Recognition of glutaredoxin-2 by an antibody Fv

A phenylalanine lies between a valine and an isoleucine on a strand of mitochondrial glutaredoxin-2 from Endopterygota, the target here. The binder is an antibody Fv. All structures and outcomes described below come from computation, and none from experiment.

Target sequence: MSSKKLDLVKKLIESDFVVIFSKTFCPHCNVTKNIFEDIDQNFTAIELDRRKDCEEIQKVLKRITGARTVPRVFVNGVFIGGASDVKELYENGDLLKYLNNYNRT

Starting Fv: VH: DVQLVESGGGLVQPGGSRKLSCAASGFDFDDYDMHWVRQAPEKGLEWVAYISDEGDDKYYADTVKGRFTISRDNPKNTLFLQMTSLRSEDTAMYYCARDNQIIIGTYGIMDVWGAGTTVTVSS VL: DIQLTQSPASLAVSLGQRVTISCRASESNSEDALKYLQWYQQKPGQPPKLLIYAALVLRSGVPARFSGSGSGTDFSLNIHPVEEDDIAMYFCQQSLSFPITFGGGTKLEIK

A model of the two together, with the target as the first chain:
Amino acid sequence: MSSKKLDLVKKLIESDFVVIFSKTFCPHCNVTKNIFEDIDQNFTAIELDRRKDCEEIQKVLKRITGARTVPRVFVNGVFIGGASDVKELYENGDLLKYLNNYNRT
Amino acid sequence: DVQLVESGGGLVQPGGSRKLSCAASGFDFDDYDMHWVRQAPEKGLEWVAYISDEGDDKYYADTVKGRFTISRDNPKNTLFLQMTSLRSEDTAMYYCARDNQIIIGTYGIMDVWGAGTTVTVSS
Amino acid sequence: DIQLTQSPASLAVSLGQRVTISCRASESNSEDALKYLQWYQQKPGQPPKLLIYAALVLRSGVPARFSGSGSGTDFSLNIHPVEEDDIAMYFCQQSLSFPITFGGGTKLEIK
């Protein structure tokens, strides 16, 4: 059961170049989405509060990222942080570097 | 608080055997792959062995293949390294380390380490 | 097997200076190049501590004066400004394939 849920989260992370685990009502999640929109980067948001398996997914996210809080942001399968981490990367110009470095052709 | 504590080191003669233990606490041990890594005195790090969370996959460095066996007892939260045919080159501090799948499908991101236990092989 | 060559083997710098530690892989680390390279810090008498994963990403709680970079087979750890707390051995490590391998290490001292 837990290994099935890990496989599910892996598939979600791999479903797009940028994947944000999010909740629809979360202000930090909205700030994070706006950052990616500002730099014209497409993303897939996984809205956990709209899922029956929300608790199980957050448990897996805690195991692999160190926290169950949203947002959890992945670029090409690499966890790059939560809202404050992404904001810092955006403000110091490093976010585009991560996007370019992890982009496969 | 996440902790790994190695034990079972000591002095052993060449050709001898020794079994190291690593006691895990503060996390769900059976959710994590594990490693043994060693460091000879005043030298660098050498990866020794890997075991998957369920114990069904194991990998070894060529320098220890056929002599060392990694195993785990998940109900007891314990990792083991059975060492046989010990040589002077096996003298080192032995660390156990927790693998974290921060990047899904990746092994070898060792996010928690024990303090180590020393094995000394001398005649 | 992927061999990692670190340089320099040791260095001593003044507080506040920039340090760059190089790690060169014997083969391409992957087409995703960066995902499989880690940096560890080992202070005297302590076990190693994970600093950076996937070549670029700081582990939570690691100071921003540490940074990583790389492309192809060439990777770097940068420390700026260097503080007294940074006296340690530094190791790169690849996780692309078994056997997992570490670089030979770089000893950082403060003059």

Binder residues are marked VH or VL and numbered sequentially along each chain; unmarked residues belong to the target. Each mutant is made from the running best, initially the starting Fv.

The first mutant combines VH Asn100 to Asp, VH Ile102 to Leu and VL Lys35 to Phe. The starting Fv cannot be placed reliably on the target, so its contacts are unknown. This mutant should bind less avidly than the running best. It too lacks a dependable placement, leaving the result unexplained.

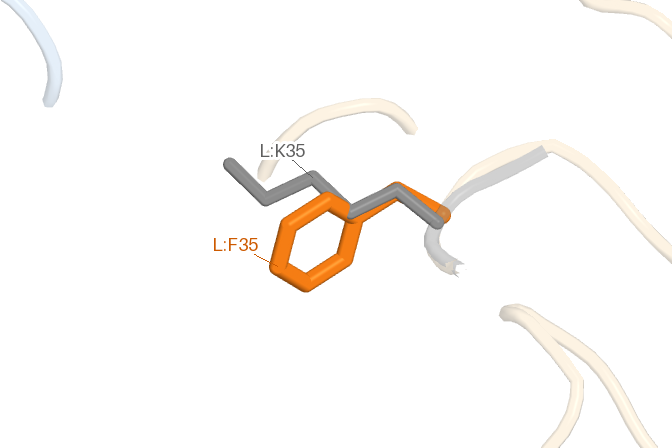
VL Lys35 to Phe, with the old binder overlaid on the new pose, the old side chain gray and the new orange; target residues, otherwise blue, are too distant to appear. Here and below, any dashes link polar atoms that lie close in one sampled model; the text counts only contacts that most of the models share.

VH Gln101 to Ile comes with the framework substitution VL Tyr53 to Met, again at positions without known contacts. The pair pushes predicted binding downward. No trustworthy pose emerges to show why.

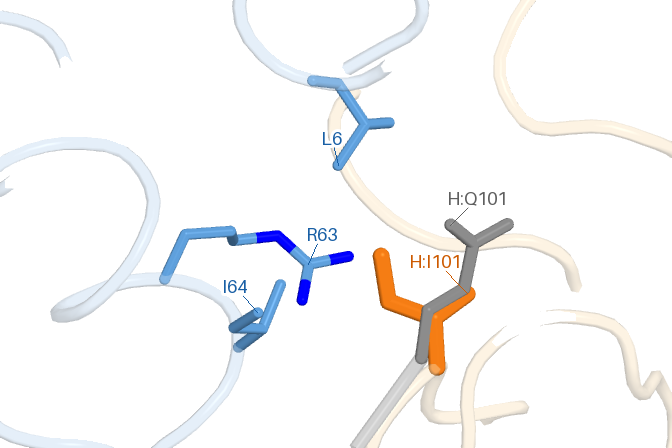
VH Gln101 to Ile, with target Leu6, Arg63 and Ile64.

The next mutant makes VH Asp31 to Glu, VH Asn100 to Gln and VL Glu31 to Pro, in loops whose partners are likewise unknown. Carrying these, the Fv is predicted to be a stronger binder, and becomes the running best. A definite pose appears. VH Glu31 rests against Met1 and Arg63, its backbone hydrogen-bonding to the arginine, while VH Gln100 bonds to that arginine's backbone. VL Pro31 has no lasting contact. The longer VH side chains may reach this helix better, but no substitution can be credited alone.

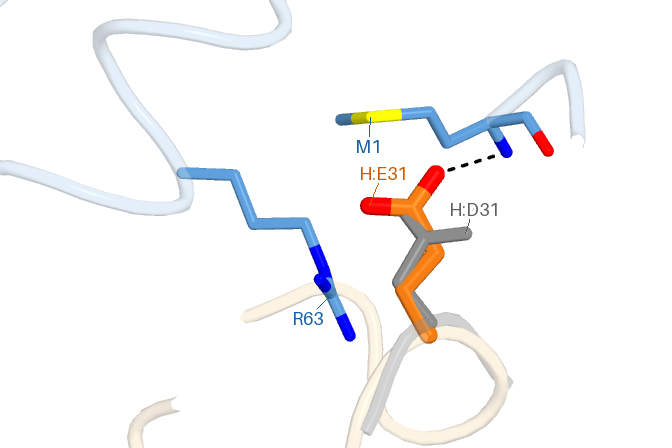
VH Asp31 to Glu, with target Met1 and Arg63.

VH Ile103 to Val shortens a CDR-H3 side chain lying against Val78. What happens to predicted binding is that it goes up, and the valine is kept. It still touches Val78, while its neighbours gain backbone-to-backbone hydrogen bonds, VH Ile102 with Phe79 and VH Ile104 with Gly77. VH Asp53 also gains a salt bridge to Arg63. The smaller side chain probably lets the loop settle along the target strand as in a β-sheet.

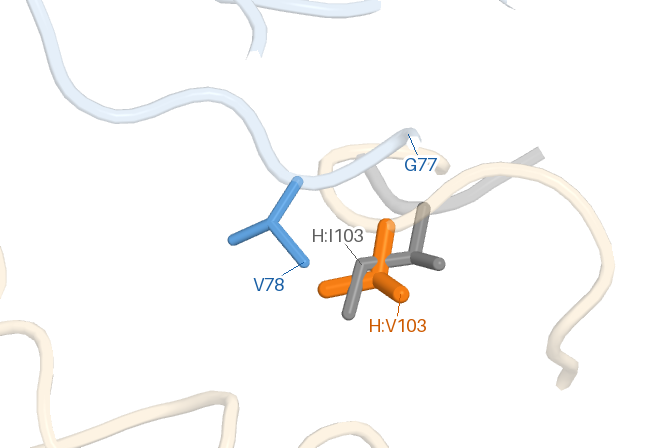
VH Ile103 to Val, with target Gly77 and Val78.

VH Tyr32 to Glu is paired with VH Asp53 to Ser. The tyrosine leans on Arg63 and hydrogen-bonds to its backbone; the aspartate pairs with its charge and bonds to the Met1 backbone. This form is expected to grip the target about as tightly, and is not adopted. VH Glu32 still meets Arg63, but VH Ser53 only grazes it, and the VL Gly68 backbone loses its bond to Lys97. A new hydrogen bond from VH Gln100 to the Ile64 backbone may compensate.

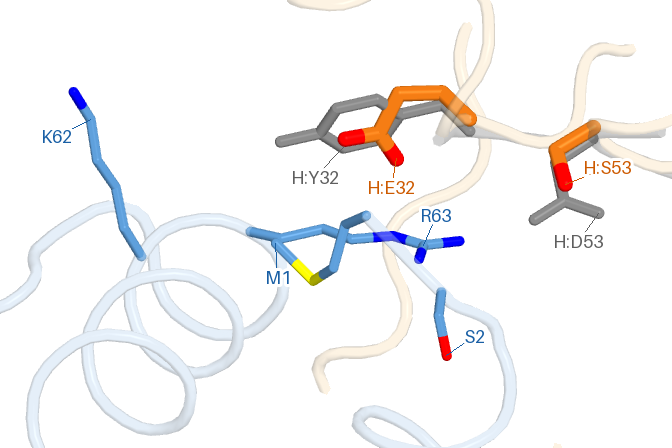
VH Tyr32 to Glu and VH Asp53 to Ser, with target Met1, Ser2, Lys62 and Arg63.

Next come VH Gln101 to Tyr and VL Asp32 to Asn. The glutamine touches Met1 and Ile64 and hydrogen-bonds to Lys10; the aspartate brushes Asn76, Arg104 and Thr105. With both on the binder, computed binding is essentially flat, and the running best stands. VH Tyr101 skims Arg63 and Ile64, and VL Asn32 skims Asn76 and Asn101 through Asn103. Either the lost contacts matter little or opposing effects cancel.

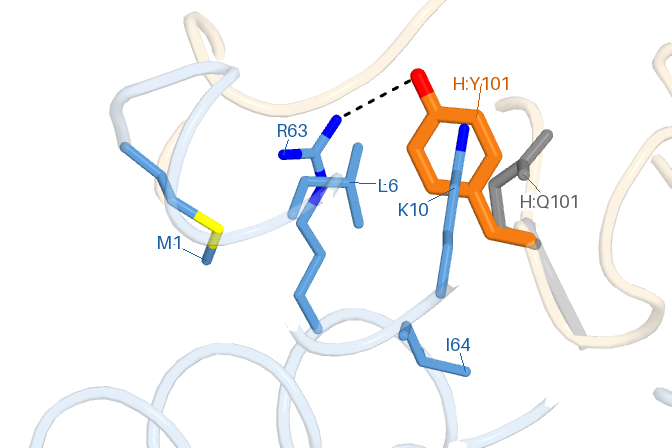
VH Gln101 to Tyr, with target Met1, Leu6, Lys10, Arg63 and Ile64.

VL Leu34 to Phe and VL Tyr53 to Trp enlarge a leucine resting on Asn101 and a tyrosine hydrogen-bonded to the Phe79 backbone. This mutant should bind far less avidly than the running best. The Fv can no longer be placed with confidence, perhaps because the interface cannot accommodate the combined bulk.

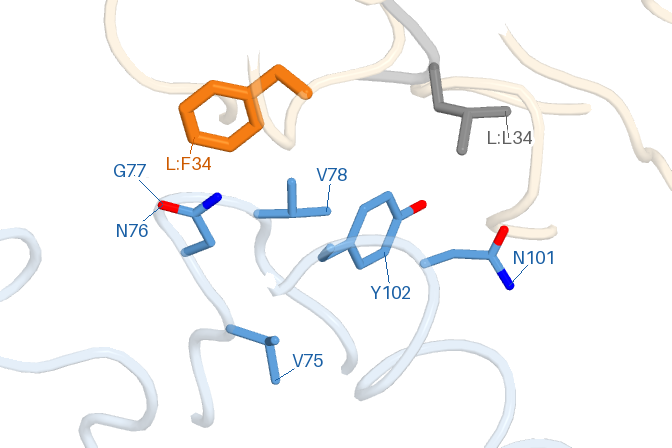
VL Leu34 to Phe, overlaid on the earlier pose, with target Asn76, Val78, Asn101 and Tyr102 among the residues drawn.

VL Tyr53 to Trp now accompanies VH Gln101 to Phe, replacing the residues that hydrogen-bond to Phe79 and Lys10, respectively. Together they push modelled binding downward. The tryptophan keeps the backbone bond and lies against Phe79; the new phenylalanine touches Met1, Leu6, Lys10 and Ile64 but cannot hydrogen-bond to the lysine. Since the VH Tyr101 mutant loses that bond without net cost, suspicion falls on the tryptophan, although it is not tested alone.

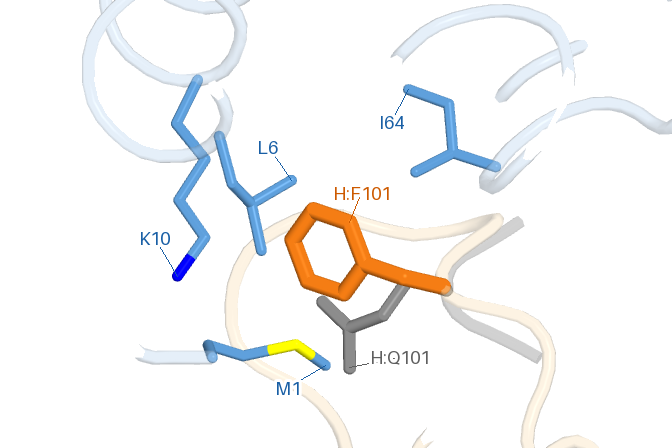
VH Gln101 to Phe, with target Met1, Leu6, Lys10 and Ile64.

VH Ile102 to Phe alters a CDR-H3 residue that meets Phe79 through both packing and backbone pairing. Carrying it, the Fv is predicted to be a far stronger binder, and becomes the running best. The phenylalanine preserves those contacts and also reaches Thr65. At Arg63, a hydrogen bond from VH Gln100 appears and the VH Asp53 salt bridge lapses. The broad ring probably fills the space between helix and strand better than isoleucine does.

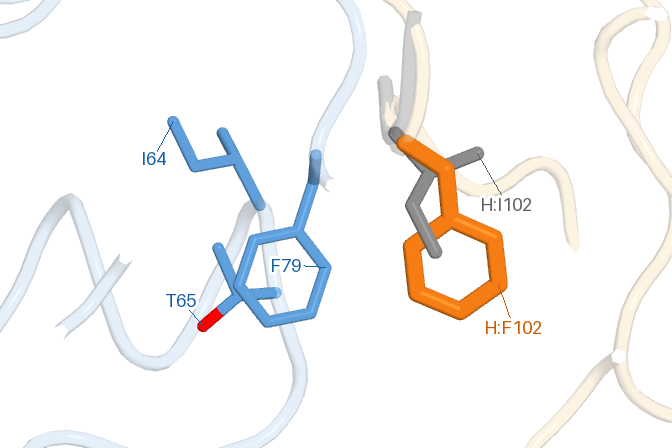
VH Ile102 to Phe, with target Ile64, Thr65 and Phe79.

VL Leu34 to Asp puts a charge where CDR-L1 rests on Asn101. Predicted binding goes down. The aspartate forms a salt bridge with Arg104, and VL Lys35 settles against Asn76, but the leucine's packing is gone. The ion pair may not repay that loss and the cost of stripping water from a carboxylate.

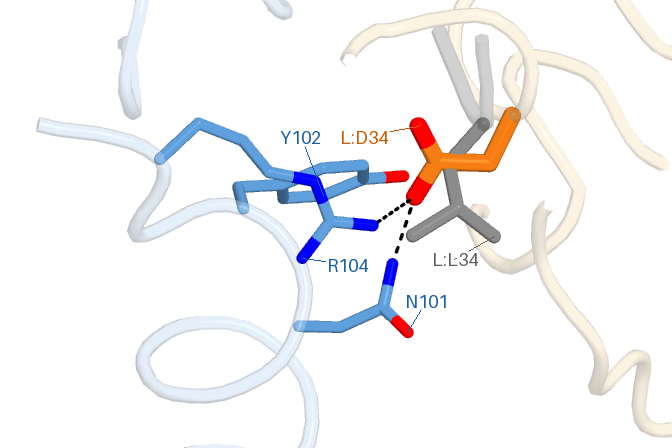
VL Leu34 to Asp, with target Asn101, Tyr102 and Arg104.

VH Tyr32 to His changes the CDR-H1 ring lying against Arg63. This form is expected to grip about as tightly, so tyrosine stays. Histidine scarcely reaches Arg63, and VH Gln100 loses its bond there. However, VH Glu31 shifts its packing from Met1 to the arginine and the VH Asp53 salt bridge returns, suggesting that these contacts can stand in for one another.

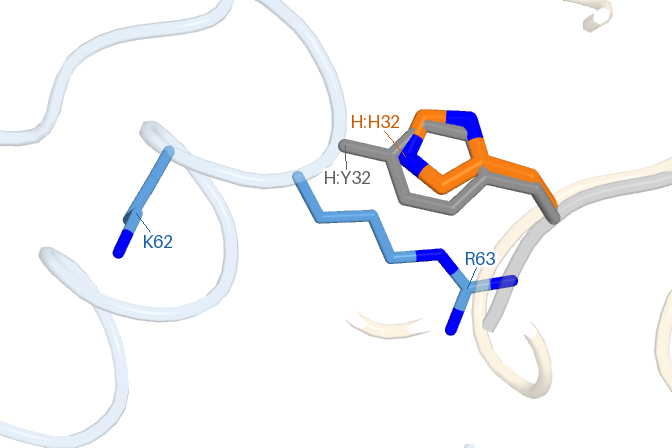
VH Tyr32 to His, with target Lys62 and Arg63.

VL Leu56 to Trp replaces a CDR-L2 residue nestled against Tyr98, Asn101 and Tyr102, its backbone hydrogen-bonded to Tyr98. With tryptophan on the binder, computed binding is down against the running best. The ring touches Ile80, Leu89 and Tyr98, and the backbone bond disappears. VL Ala54 loses its hold on Tyr102, and VH Ile104 its packing on Gly77. The bulky indole seems to lever the loop off the helix.

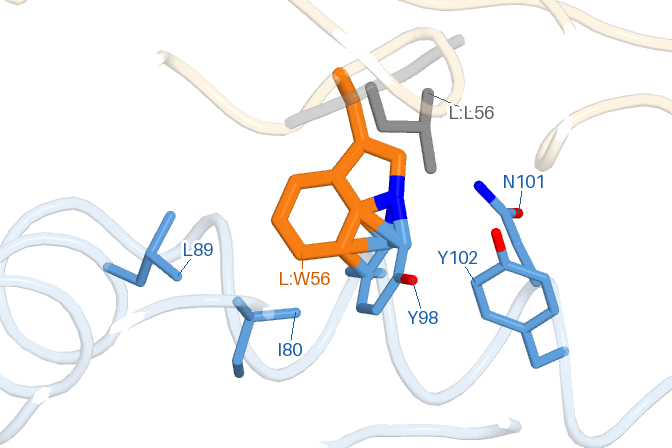
VL Leu56 to Trp, with target Ile80, Leu89, Tyr98, Asn101 and Tyr102.

VH Gly105 to Asn is combined with VL Asp32 to Asn. The glycine has no persistent partner, and the aspartate just brushes Asn76. This mutant should bind more avidly, and both substitutions are carried forward. VH Asn105 hydrogen-bonds to Lys10 and Glu14, VH Ile104 reaches Glu14, and VL Asn32 lies against Arg104 and bonds to its backbone. An amide both donates and accepts hydrogen bonds, which plausibly suits the oppositely charged Lys10 and Glu14, though neither substitution is isolated.

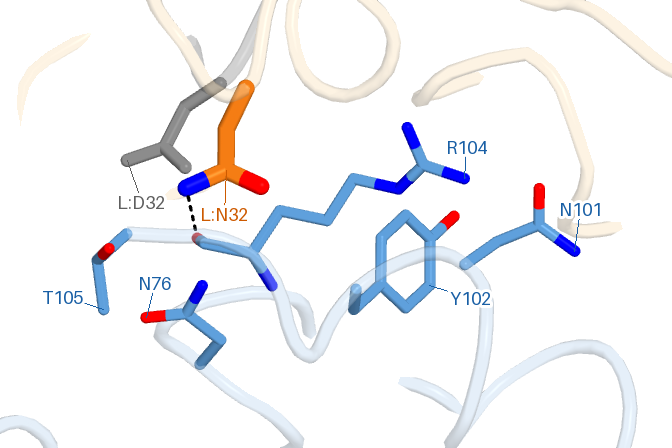
VL Asp32 to Asn, with target Asn76, Asn101, Tyr102, Arg104 and Thr105.

VH Glu31 to Ile comes with VL Lys35 to Gly. The glutamate touches Met1 and bonds through its backbone to Arg63; the lysine lies across Val78 and Tyr102 and hydrogen-bonds to the Asn76 backbone. The pair pushes predicted binding downward. Isoleucine keeps the glutamate's contacts and adds packing on Arg63, whereas glycine holds nothing steadily. Some contacts form elsewhere, but VH Asn105 loses its bond to Glu14. Removing the lysine is the likelier cause.

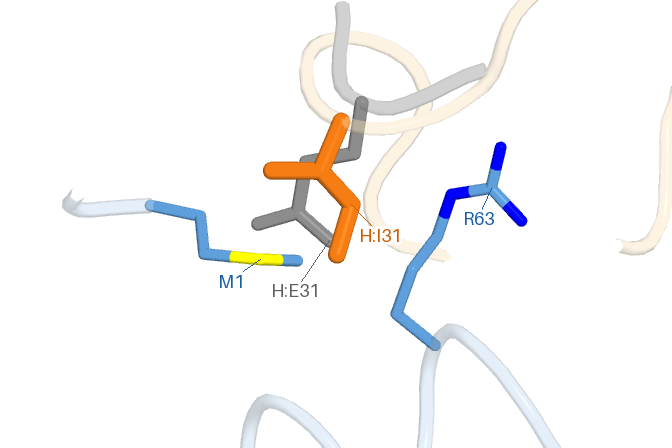
VH Glu31 to Ile, with target Met1 and Arg63.

VH Tyr32 to Phe and VH Tyr107 to Arg replace a ring resting on Arg63 and another without a stable target contact. Carrying both, the Fv is predicted to be a stronger binder, and both are kept. VH Phe32 stays against Arg63, suggesting that the hydroxyl is dispensable, while VH Arg107 finds no regular partner. VH Glu31 regains packing on Arg63 and VH Phe102 on Phe79, as VH Gln101 leaves Ile64. These shifts do not clearly explain the gain.

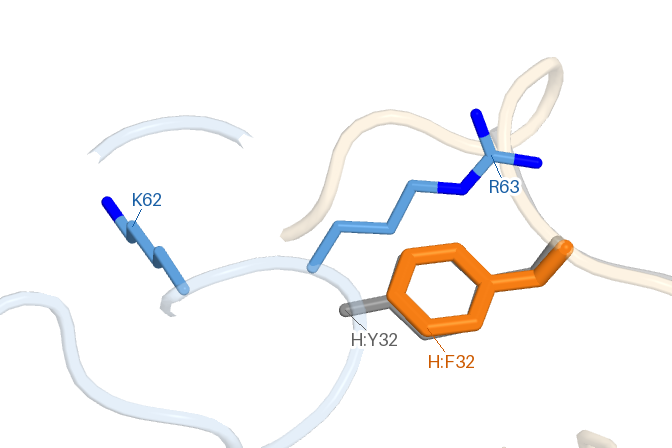
VH Tyr32 to Phe, with target Lys62 and Arg63.

This mutant is the overall best, with a confidently modelled interface and far better predicted binding than the start. It carries VH Glu31, VH Phe32, VH Gln100, VH Phe102, VH Val103, VH Asn105, VH Arg107, VL Pro31 and VL Asn32.

Final Fv: VH: DVQLVESGGGLVQPGGSRKLSCAASGFDFDEFDMHWVRQAPEKGLEWVAYISDEGDDKYYADTVKGRFTISRDNPKNTLFLQMTSLRSEDTAMYYCARDQQFVINTRGIMDVWGAGTTVTVSS VL: DIQLTQSPASLAVSLGQRVTISCRASESNSPNALKYLQWYQQKPGQPPKLLIYAALVLRSGVPARFSGSGSGTDFSLNIHPVEEDDIAMYFCQQSLSFPITFGGGTKLEIK

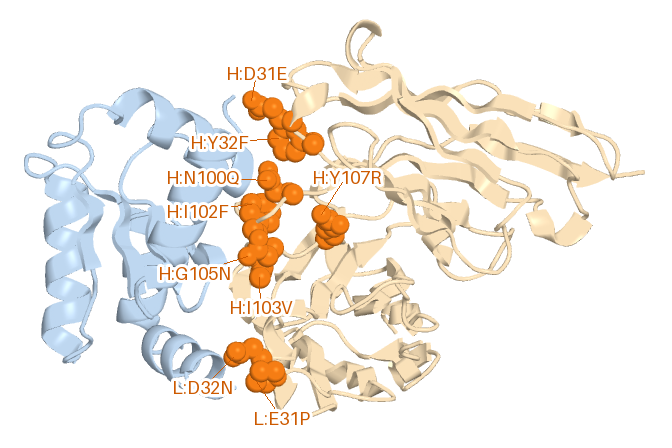
The whole final complex, with the target pale blue, the binder pale orange and side chains that differ from the start as orange spheres.

Against this target, the predictions favor a CDR-H3 whose backbone pairs with Gly77 and Phe79. The clearest preferences are an aromatic ring at VH 102, against Thr65 and Phe79, and a compact valine at VH 103, against Val78. With less certainty, they favor amides at VH 105, facing Lys10 and Glu14, and at VL 32, beside Arg104. VH 31, VH 32 and VH 53 surround Arg63 and tolerate more variety.

In VL, the predictions favor keeping leucines at positions 34 and 56, lysine at 35 and tyrosine at 53. They disfavor aspartate at VL 34 and tryptophan at VL 56, along with combinations that remove the VL 35 side chain or enlarge VL 34 or VL 53.